An arginine, long in its stem and positively charged at its tip, stands out from the strands that form this binding site. The target is a TIGR02450 family Trp-rich protein from Betaproteobacteria, and the binder is a nanobody.

Target sequence: MNPLNPKKLLLTKWTAVTPVAKQKHFLVSRVVQPDLPTDPIELVELEAVFSKATQIMPWRDLQDEGVWKQGWV

Starting nanobody: DVQLVESGGGLVQAGGSLRLSCAASGFTVYDYFVYWGRQAPGKGREWVSGIQRGTDTTAYASSVKGRFTISRDNAKNTLYLQMNNLKPEDTALYYCARVGDVEEGGEPVYRLHWGQGTQVTVSS

Modelled complex:
């Protein structure tokens, strides 16, 4: 599991290891800010490059190298 | 107005089960990313499980995967969390939340809405 810093995830590029519906390449389009500044960041929004569709997921899901690779590969 | 009301918490022995409910009003749960979070005594908030807008795609924190199941009843506009094989470390205030929409006329902003929570206490 690769360490990630959620404060630096905005605009990072990601590749789904097993693409679904032609959606292989993604961009972190937003980092969901917590209600309180002392709460940890938990969620990010990914945007599929091909379709522009968005989904929200825990940023820790990006640490799973079986599902996500860093960069557009 | 957006409102989220959690219920179903209580005291349960380790290994037991509980089902939490989150009744939503002021918005349609199907149209938003909605999720459960929790806050243990003396700790920050932890994301637990969410369900995608417009789909049945679910996600779980690794600490609860295989034990907890999130679901949504669109007819009742209600989010559920089935918690099985509960452990003392699951003791927390559980709350449901909605990730908000992007506002017009400015930079995109997500807004969170969350309920007051329901206490779950797991004894050993």
């Amino acid at each position: 599991m690769n360490p990630l810093n959620p404060k630096k995830l905005l605009l990072t590029k990601w590749t789904a290891v097993t693409p679904v519906a032609k959606q292989k390449h993604f961009l972190v389009s937003r980092v969901v800010q917590p209600d309180l500044p002392t709460d940890p960041i938990e969620l990010v929004e990914l945007e599929a490059v091909f379709s522009k569709a968005t989904q929200i997921m825990p940023w820790r899901d990006l640490q799973d190298e079986g599902v996500w690779k860093q960069g557009w590969v | 107005d957006v409102q989220l009301v959690e219920s179903g918490g209580g005291l349960v022995q380790a290994g037991g089960s509980l089902r939490l409910s989150c009744a939503a009003s002021g918005f349609t749960v199907y149209d938003y990313f909605v999720y459960w979070g929790r806050q243990a005594p003396g700790k920050g908030r932890e994301w637990v499980s969410g369900i995608q807008r417009g789909t049945d795609t679910t996600a779980y924190a690794s600490s609860v995967k295989g034990r907890f199941t999130i679901s949504r009843d669109n007819a009742k506009n209600t989010l559920y969390l089935q918690m099985n094989n509960l452990k003392p470390e699951d003791t927390a205030l559980y709350y449901c939340a909605r990730v908000g929409d992007v506002e017009e006329g400015g930079e995109p902003v997500y807004r969170l809405h969350w309920g007051q929570g329901t206490q779950v206490t797991v004894s050993s």

All structures here are models, and every effect on binding is a computed estimate, untested by experiment. Residues are numbered sequentially along each chain, not by an antibody scheme. Each mutant is made from and compared with the current lead, initially the starting nanobody.

## Mutant 1: V102E

Val102, in the binder's CDR3, rests against target Arg30. What does a negative charge do here?

Result: The prediction is essentially unchanged, and the current lead stays. Glu102 keeps the contact and adds a salt bridge to Arg30, whose benefit may be offset by the cost of taking the charges out of water.

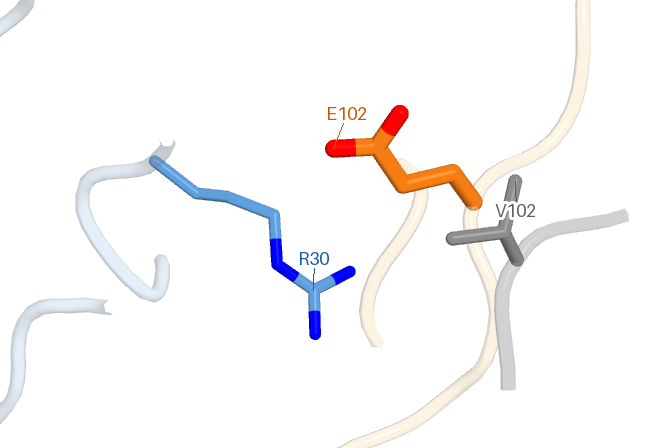
V102E beside target Arg30, with the old side chain gray, the new one orange and target residues blue. Throughout, dashed lines are the polar contacts of just the one model drawn; some don't hold up in repeat predictions, and the text doesn't count them.

## Mutant 2: Q52L

Gln52 in CDR2 lies against target Gln55 and hydrogen-bonds to the backbone of target Ile56. How does leucine compare?

Result: Predicted affinity falls, so Gln52 stays. The mutant cannot be placed reliably on the target, but leucine's side chain has no way to make that hydrogen bond, a likely cost.

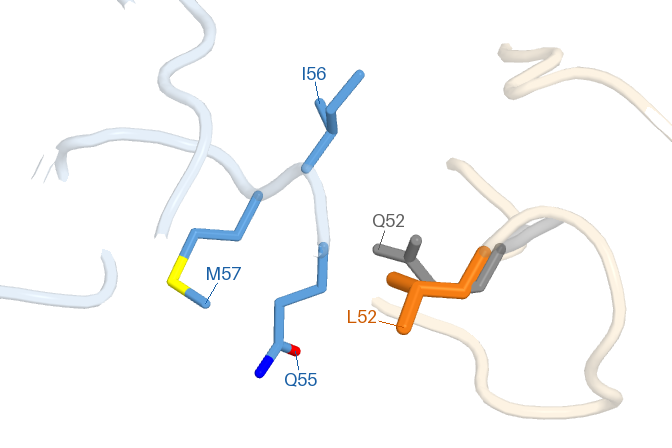
Q52L laid onto the current lead's pose, with target Gln55, Ile56 and Met57.

## Mutant 3: V99W/V102Q

In CDR3, Val99 touches target Ile56 and Val102 touches target Arg30. What happens when they become tryptophan and glutamine?

Result: The pair comes out behind in the prediction and is dropped. Its binding geometry is uncertain. Tryptophan may be too bulky for the space, though the two effects cannot be separated.

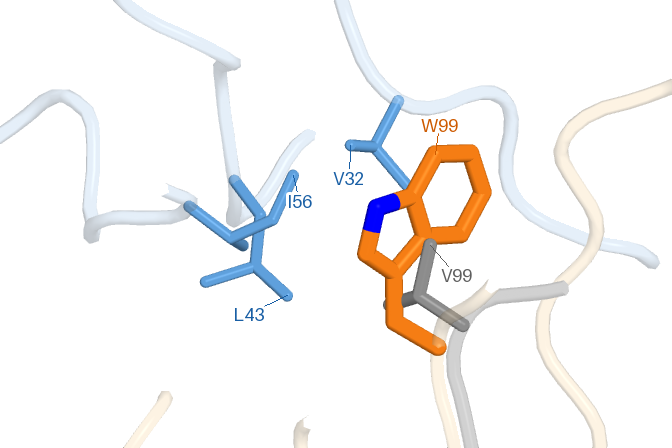
V99W with target Val32, Leu43 and Ile56.

## Mutant 4: P108D

Pro108 in CDR3 also leans on target Arg30. What is the effect of aspartate?

Result: Predicted affinity holds about level, and Pro108 is retained. Asp108 only grazes target Ser29, Arg30 and Val31, which suggests that merely putting an acid near the arginine achieves little.

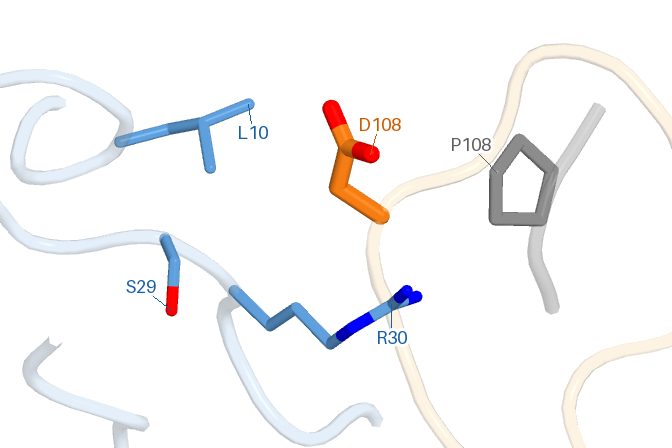
P108D with target Leu10, Ser29 and Arg30, the old binder laid onto the new pose.

## Mutant 5: F33Y

Phe33 in CDR1 sits against target Leu43 and Ile56. What follows from adding a hydroxyl to its ring?

Result: The predicted effect is positive, and this mutant becomes the current lead. Tyr33 touches Ile56 but not Leu43, and contacts shift elsewhere. Binder Arg53 gains a salt bridge with target Glu45, while target Gln33 gains packing from binder Val109 and a backbone-to-backbone hydrogen bond with binder Tyr110. Binder Trp47, Val99 and Pro108 lose contact with target Glu42, Ile56 and Arg30, respectively. The benefit may come from this resettling more than from the hydroxyl directly.

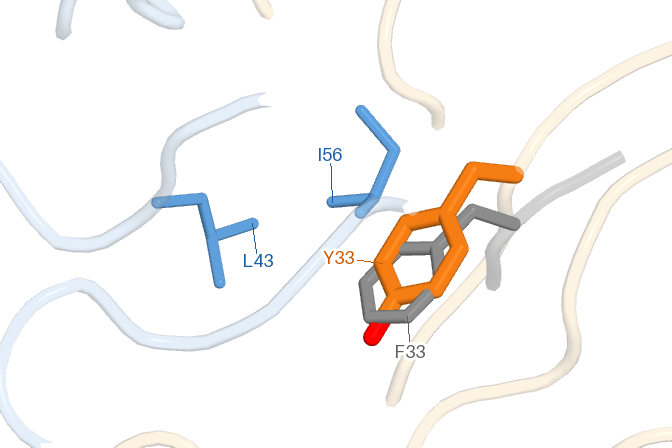
F33Y with target Leu43 and Ile56.

## Mutant 6: Y110L

Tyr110 in CDR3 contacts target Arg30, Val32, Glu45 and Ile56, hydrogen-bonds to Arg30 and Glu45, and pairs its backbone with those of target Val31 and Gln33. How does leucine fare in its place?

Result: Predicted affinity rises, and Y110L is carried forward. Leu110 still packs against Arg30, Val32 and Glu45 and keeps the backbone bond to Gln33. Binder Asp101 gains a salt bridge to Arg30, while binder Arg53 loses its bridge to Glu45. A smaller nonpolar side chain plausibly preserves the useful packing while letting Arg30 pair with Asp101.

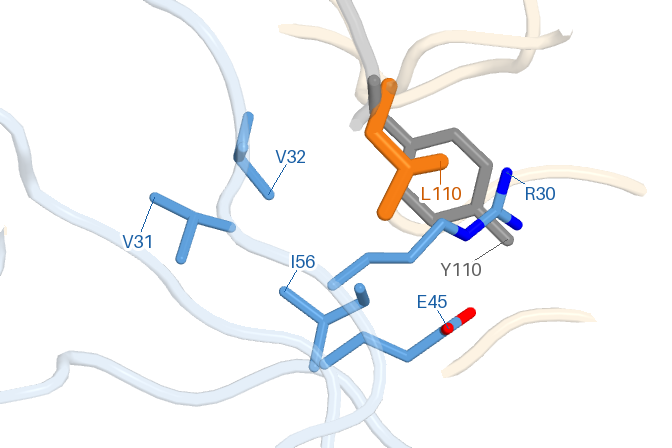
Y110L among target Arg30, Val31, Val32, Glu45 and Ile56.

## Mutant 7: V99M

Binder Val99 now lies against target Val32. What does the longer methionine do there?

Result: The predicted effect is strongly negative, and valine stays. No dependable model of the complex emerges. As with tryptophan earlier, the larger side chain may lack room.

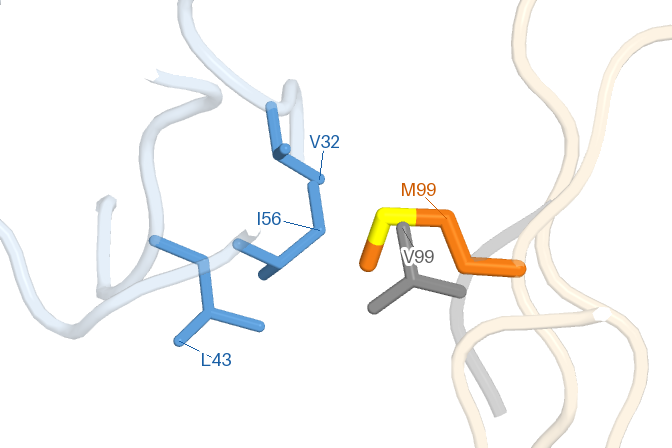
V99M with target Val32, Leu43 and Ile56.

## Mutant 8: L110N

Binder Leu110 packs against target Arg30, Val32 and Glu45, with a backbone bond to target Gln33. What if it becomes asparagine, similar in size but polar?

Result: L110N comes out behind in the prediction and is set aside. Asn110 touches Arg30, Val32 and Gln33 and hydrogen-bonds to Arg30 and the backbone of target Val31. Other contacts shift, including loss of the salt bridge from binder Asp101 to Arg30. The new hydrogen bonds apparently do not repay the loss of that bridge and of leucine's nonpolar surface.

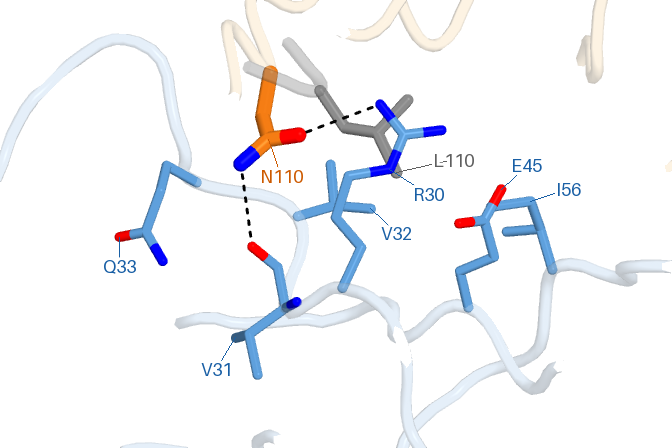
L110N among target Arg30, Val31, Val32, Gln33 and Glu45.

## Mutant 9: D101Y/R111H

In CDR3, Asp101 forms a salt bridge with target Arg30, while Arg111 touches target Gln33 and hydrogen-bonds to the backbone of target Pro34. How do tyrosine and histidine compare?

Result: Predicted affinity falls, and neither is kept. His111 preserves the arginine's contacts and adds packing against target Pro34 and Asp35. Tyr101 lies against Arg30 without a salt bridge. The missing charge pair is a plausible cause, but neither substitution is tested alone.

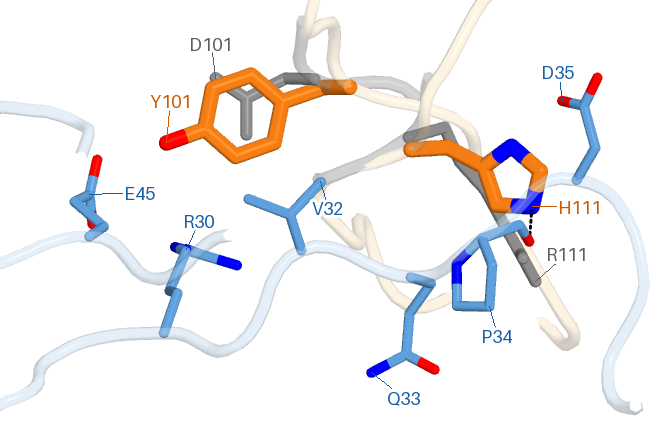
D101Y/R111H with target Arg30, Gln33, Pro34 and Asp35.

## Mutant 10: Y35R

Tyr35 in CDR1 rests on target Leu43. What happens with arginine at this position?

Result: The mutant comes out far behind in the prediction, so Tyr35 remains. Its placement on the target is unresolved, but a charged group is probably a poor partner for leucine's hydrocarbon side chain.

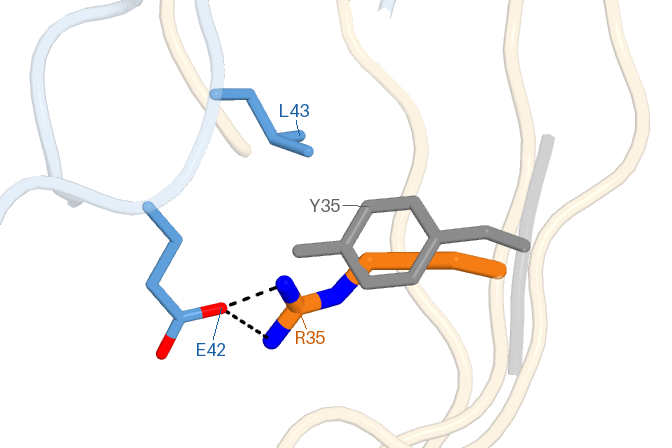
Y35R with target Glu42 and Leu43.

## Mutant 11: Q52V

Binder Gln52 still touches target Gln55 and bonds to the backbone of target Ile56. What does a short, branched valine do?

Result: Predicted affinity falls sharply, and the substitution is discarded. The modeling gives no trustworthy arrangement, though valine presumably lacks both the reach and the polar tip used here.

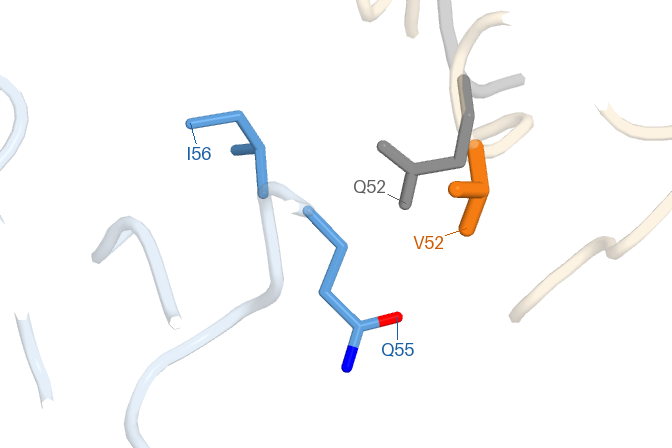
Q52V with target Gln55 and Ile56.

## Mutant 12: Y33H

Binder Tyr33 lies against target Ile56. How does histidine's smaller ring compare?

Result: The predicted effect is negative, and Tyr33 stays. His33 still touches Ile56, but binder Arg53 now sits near the like charge of target Arg30. Binder Arg111 and Leu112 lose their packing against target Gln33 and Val32, respectively, although new backbone hydrogen bonds appear nearby. The smaller, more polar ring may seat the binder less favorably.

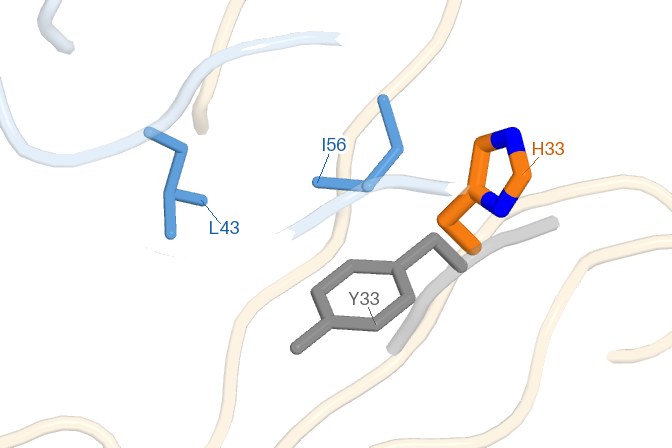
Y33H with target Leu43 and Ile56.

## Mutant 13: D101E

Binder Asp101 pairs with target Arg30 in a salt bridge. What comes of lengthening the acid by one carbon?

Result: D101E comes out ahead in the prediction and joins the current lead. Glu101 makes the same salt bridge, so the contacts alone do not explain the gain. The extra reach may allow a more relaxed geometry.

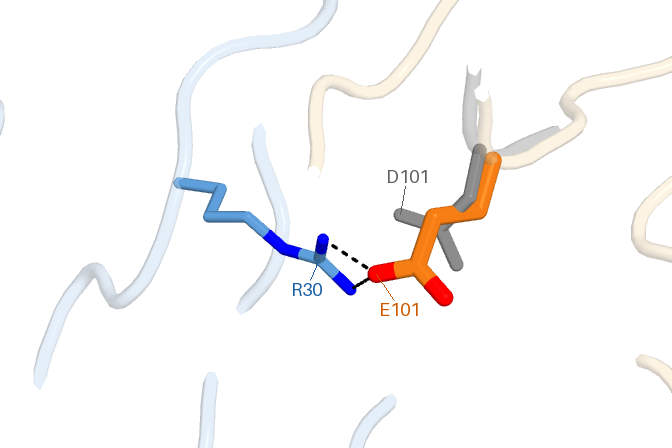
D101E beside target Arg30.

## Mutant 14: Q52M

Methionine is about as long as binder Gln52, which contacts target Gln55 and hydrogen-bonds to the backbone of target Ile56. What does the exchange do?

Result: The predicted effect is strongly negative, and glutamine is retained. Met52 keeps the contact with Gln55 but loses the hydrogen bond, pointing to the amide as the important feature.

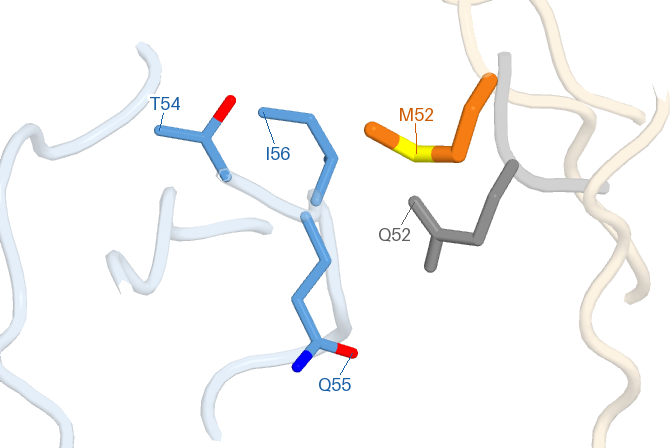
Q52M with target Thr54, Gln55 and Ile56.

## Mutant 15: V99W/R111K

Binder Val99 now touches target Val32 and Ile56, while binder Arg111 meets target Gln33 and bonds to the backbone of target Pro34. How do tryptophan and lysine fare together?

Result: Predicted affinity falls steeply, and both are dropped. The complex is too uncertain to read contacts from. Crowding at position 99 would fit the earlier mutants, although lysine may contribute.

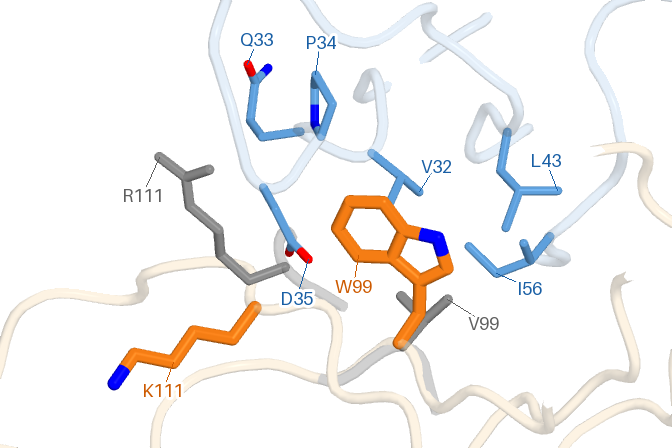
V99W/R111K laid onto the current lead's pose, with target Val32, Gln33, Pro34 and Ile56.

## Mutant 16: Q52Y/L110Q

Binder Gln52 engages target Gln55 and Ile56, and binder Leu110 engages target Arg30, Val32, Gln33 and Glu45. What happens when they become tyrosine and glutamine?

Result: This pair comes out far behind in the prediction, leaving the current lead in place. No clear binding mode is found. Losing the amide at 52 and the nonpolar side chain at 110 could each hurt, in unknown shares.

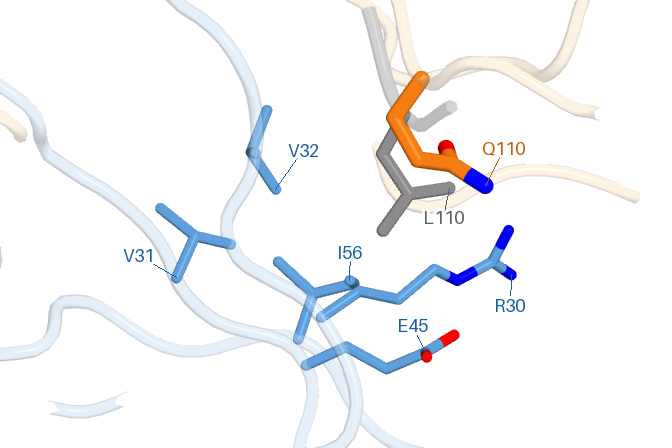
L110Q laid onto the current lead's pose, with target Arg30, Val32, Glu45 and Ile56.

## Mutant 17: P108T/L112I

In CDR3, Pro108 now only brushes target Arg30, and Leu112 rests on target Val32. What do threonine and isoleucine bring?

Result: Predicted affinity rises, and both substitutions enter the current lead. Thr108 remains marginal to the interface, and Ile112 still touches Val32. Binder Arg45 loses its salt bridge to target Asp39, and binder Val99 and Trp114 lose packing against target Ile56 and Asp35, respectively. These contacts do not account for the gain, and neither substitution can be credited alone.

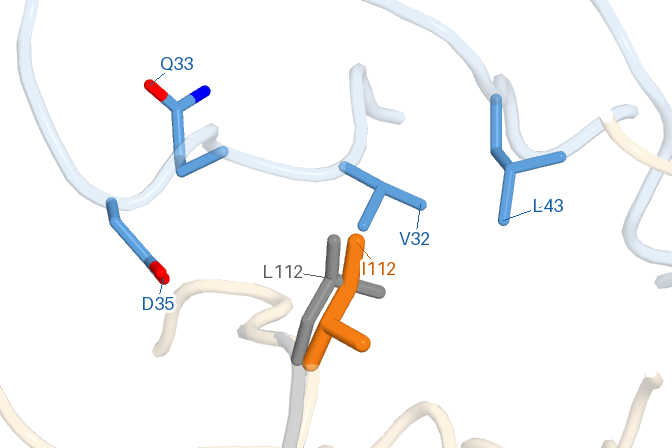
L112I with target Val32, Gln33, Asp35 and Leu43.

## Mutant 18: E101Y/I112S

Binder Glu101 lies along target Arg30 and forms a salt bridge with it, while binder Ile112 touches target Val32. What is the effect of tyrosine and serine?

Result: The predicted effect is negative, and the pair is not adopted. Tyr101 touches Arg30 and hydrogen-bonds to target Glu45. Ser112 makes a backbone bond with target Gln33 but leaves Val32, and binder Arg45 regains its bridge to target Asp39. Losing the Arg30 charge pair, the nonpolar contact or both probably outweighs these additions.

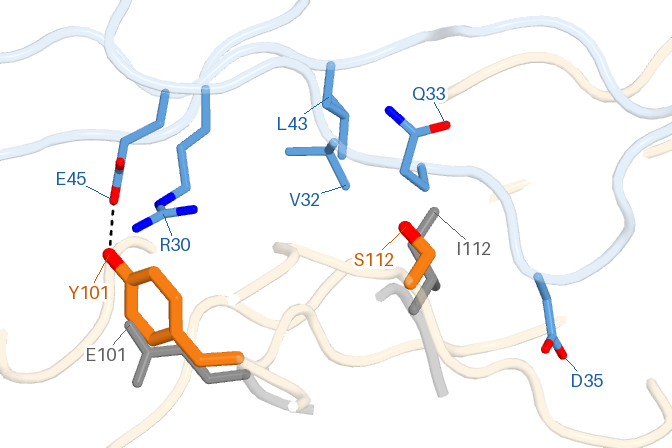
E101Y/I112S with target Arg30, Val32, Gln33 and Glu45.

## Mutant 19: Q52P

Binder Gln52 retains its contact with target Gln55 and its bond to the backbone of target Ile56. What does proline do here?

Result: Predicted affinity falls a long way, and Gln52 stays. Pro52 makes no consistent contact with the target, and neighboring binder Arg53 loses its hydrogen bond to target Thr54. Besides removing the amide, proline may distort CDR2.

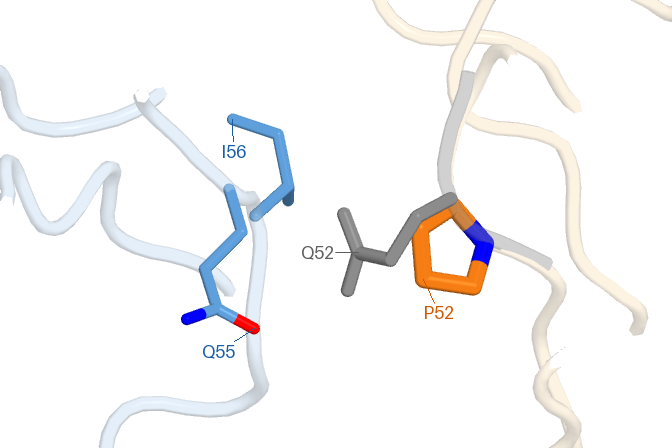
Q52P with target Gln55 and Ile56.

## What the predictions favor

The best design overall is mutant 17, which carries F33Y/D101E/P108T/Y110L/L112I. It comes out far ahead of the starting nanobody in the prediction, and its interface is modeled with confidence.

Final sequence: DVQLVESGGGLVQAGGSLRLSCAASGFTVYDYYVYWGRQAPGKGREWVSGIQRGTDTTAYASSVKGRFTISRDNAKNTLYLQMNNLKPEDTALYYCARVGEVEEGGETVLRIHWGQGTQVTVSS

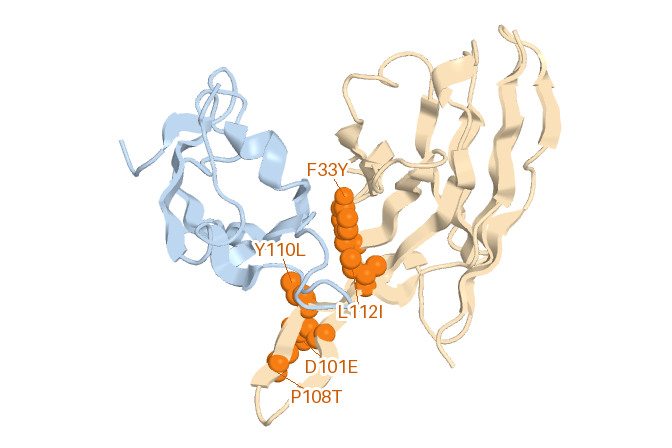
The whole final complex, with the target pale blue, the binder pale orange and the side chains that differ from the start as orange spheres.

Around target Arg30, the predictions favor an acid at binder position 101, preferably glutamate, and leucine at 110 over tyrosine or asparagine. Placement matters, since acids at 102 or 108 make little difference.

Across the nonpolar patch of target Val32, Leu43 and Ile56, they favor tyrosines at binder positions 33 and 35 and a compact valine at 99. Binder Ile112 also covers Val32, though its advantage is seen only together with Thr108.

Along the target's backbone, they favor glutamine at binder position 52, bonded to Ile56, over every replacement tried. Binder Leu110 and Arg111 bond to the backbone at target Gln33 and Pro34. Binder Arg53 and Trp114 add hydrogen bonds to target Thr54 and Asp35, and binder Trp47 rests on target Pro58, though no mutant tests those positions.

The predictions argue against removing the binder's amide at 52, enlarging 99, putting arginine at 35 or histidine at 33, and trading nonpolar packing and the Arg30 salt bridge for extra hydrogen bonds.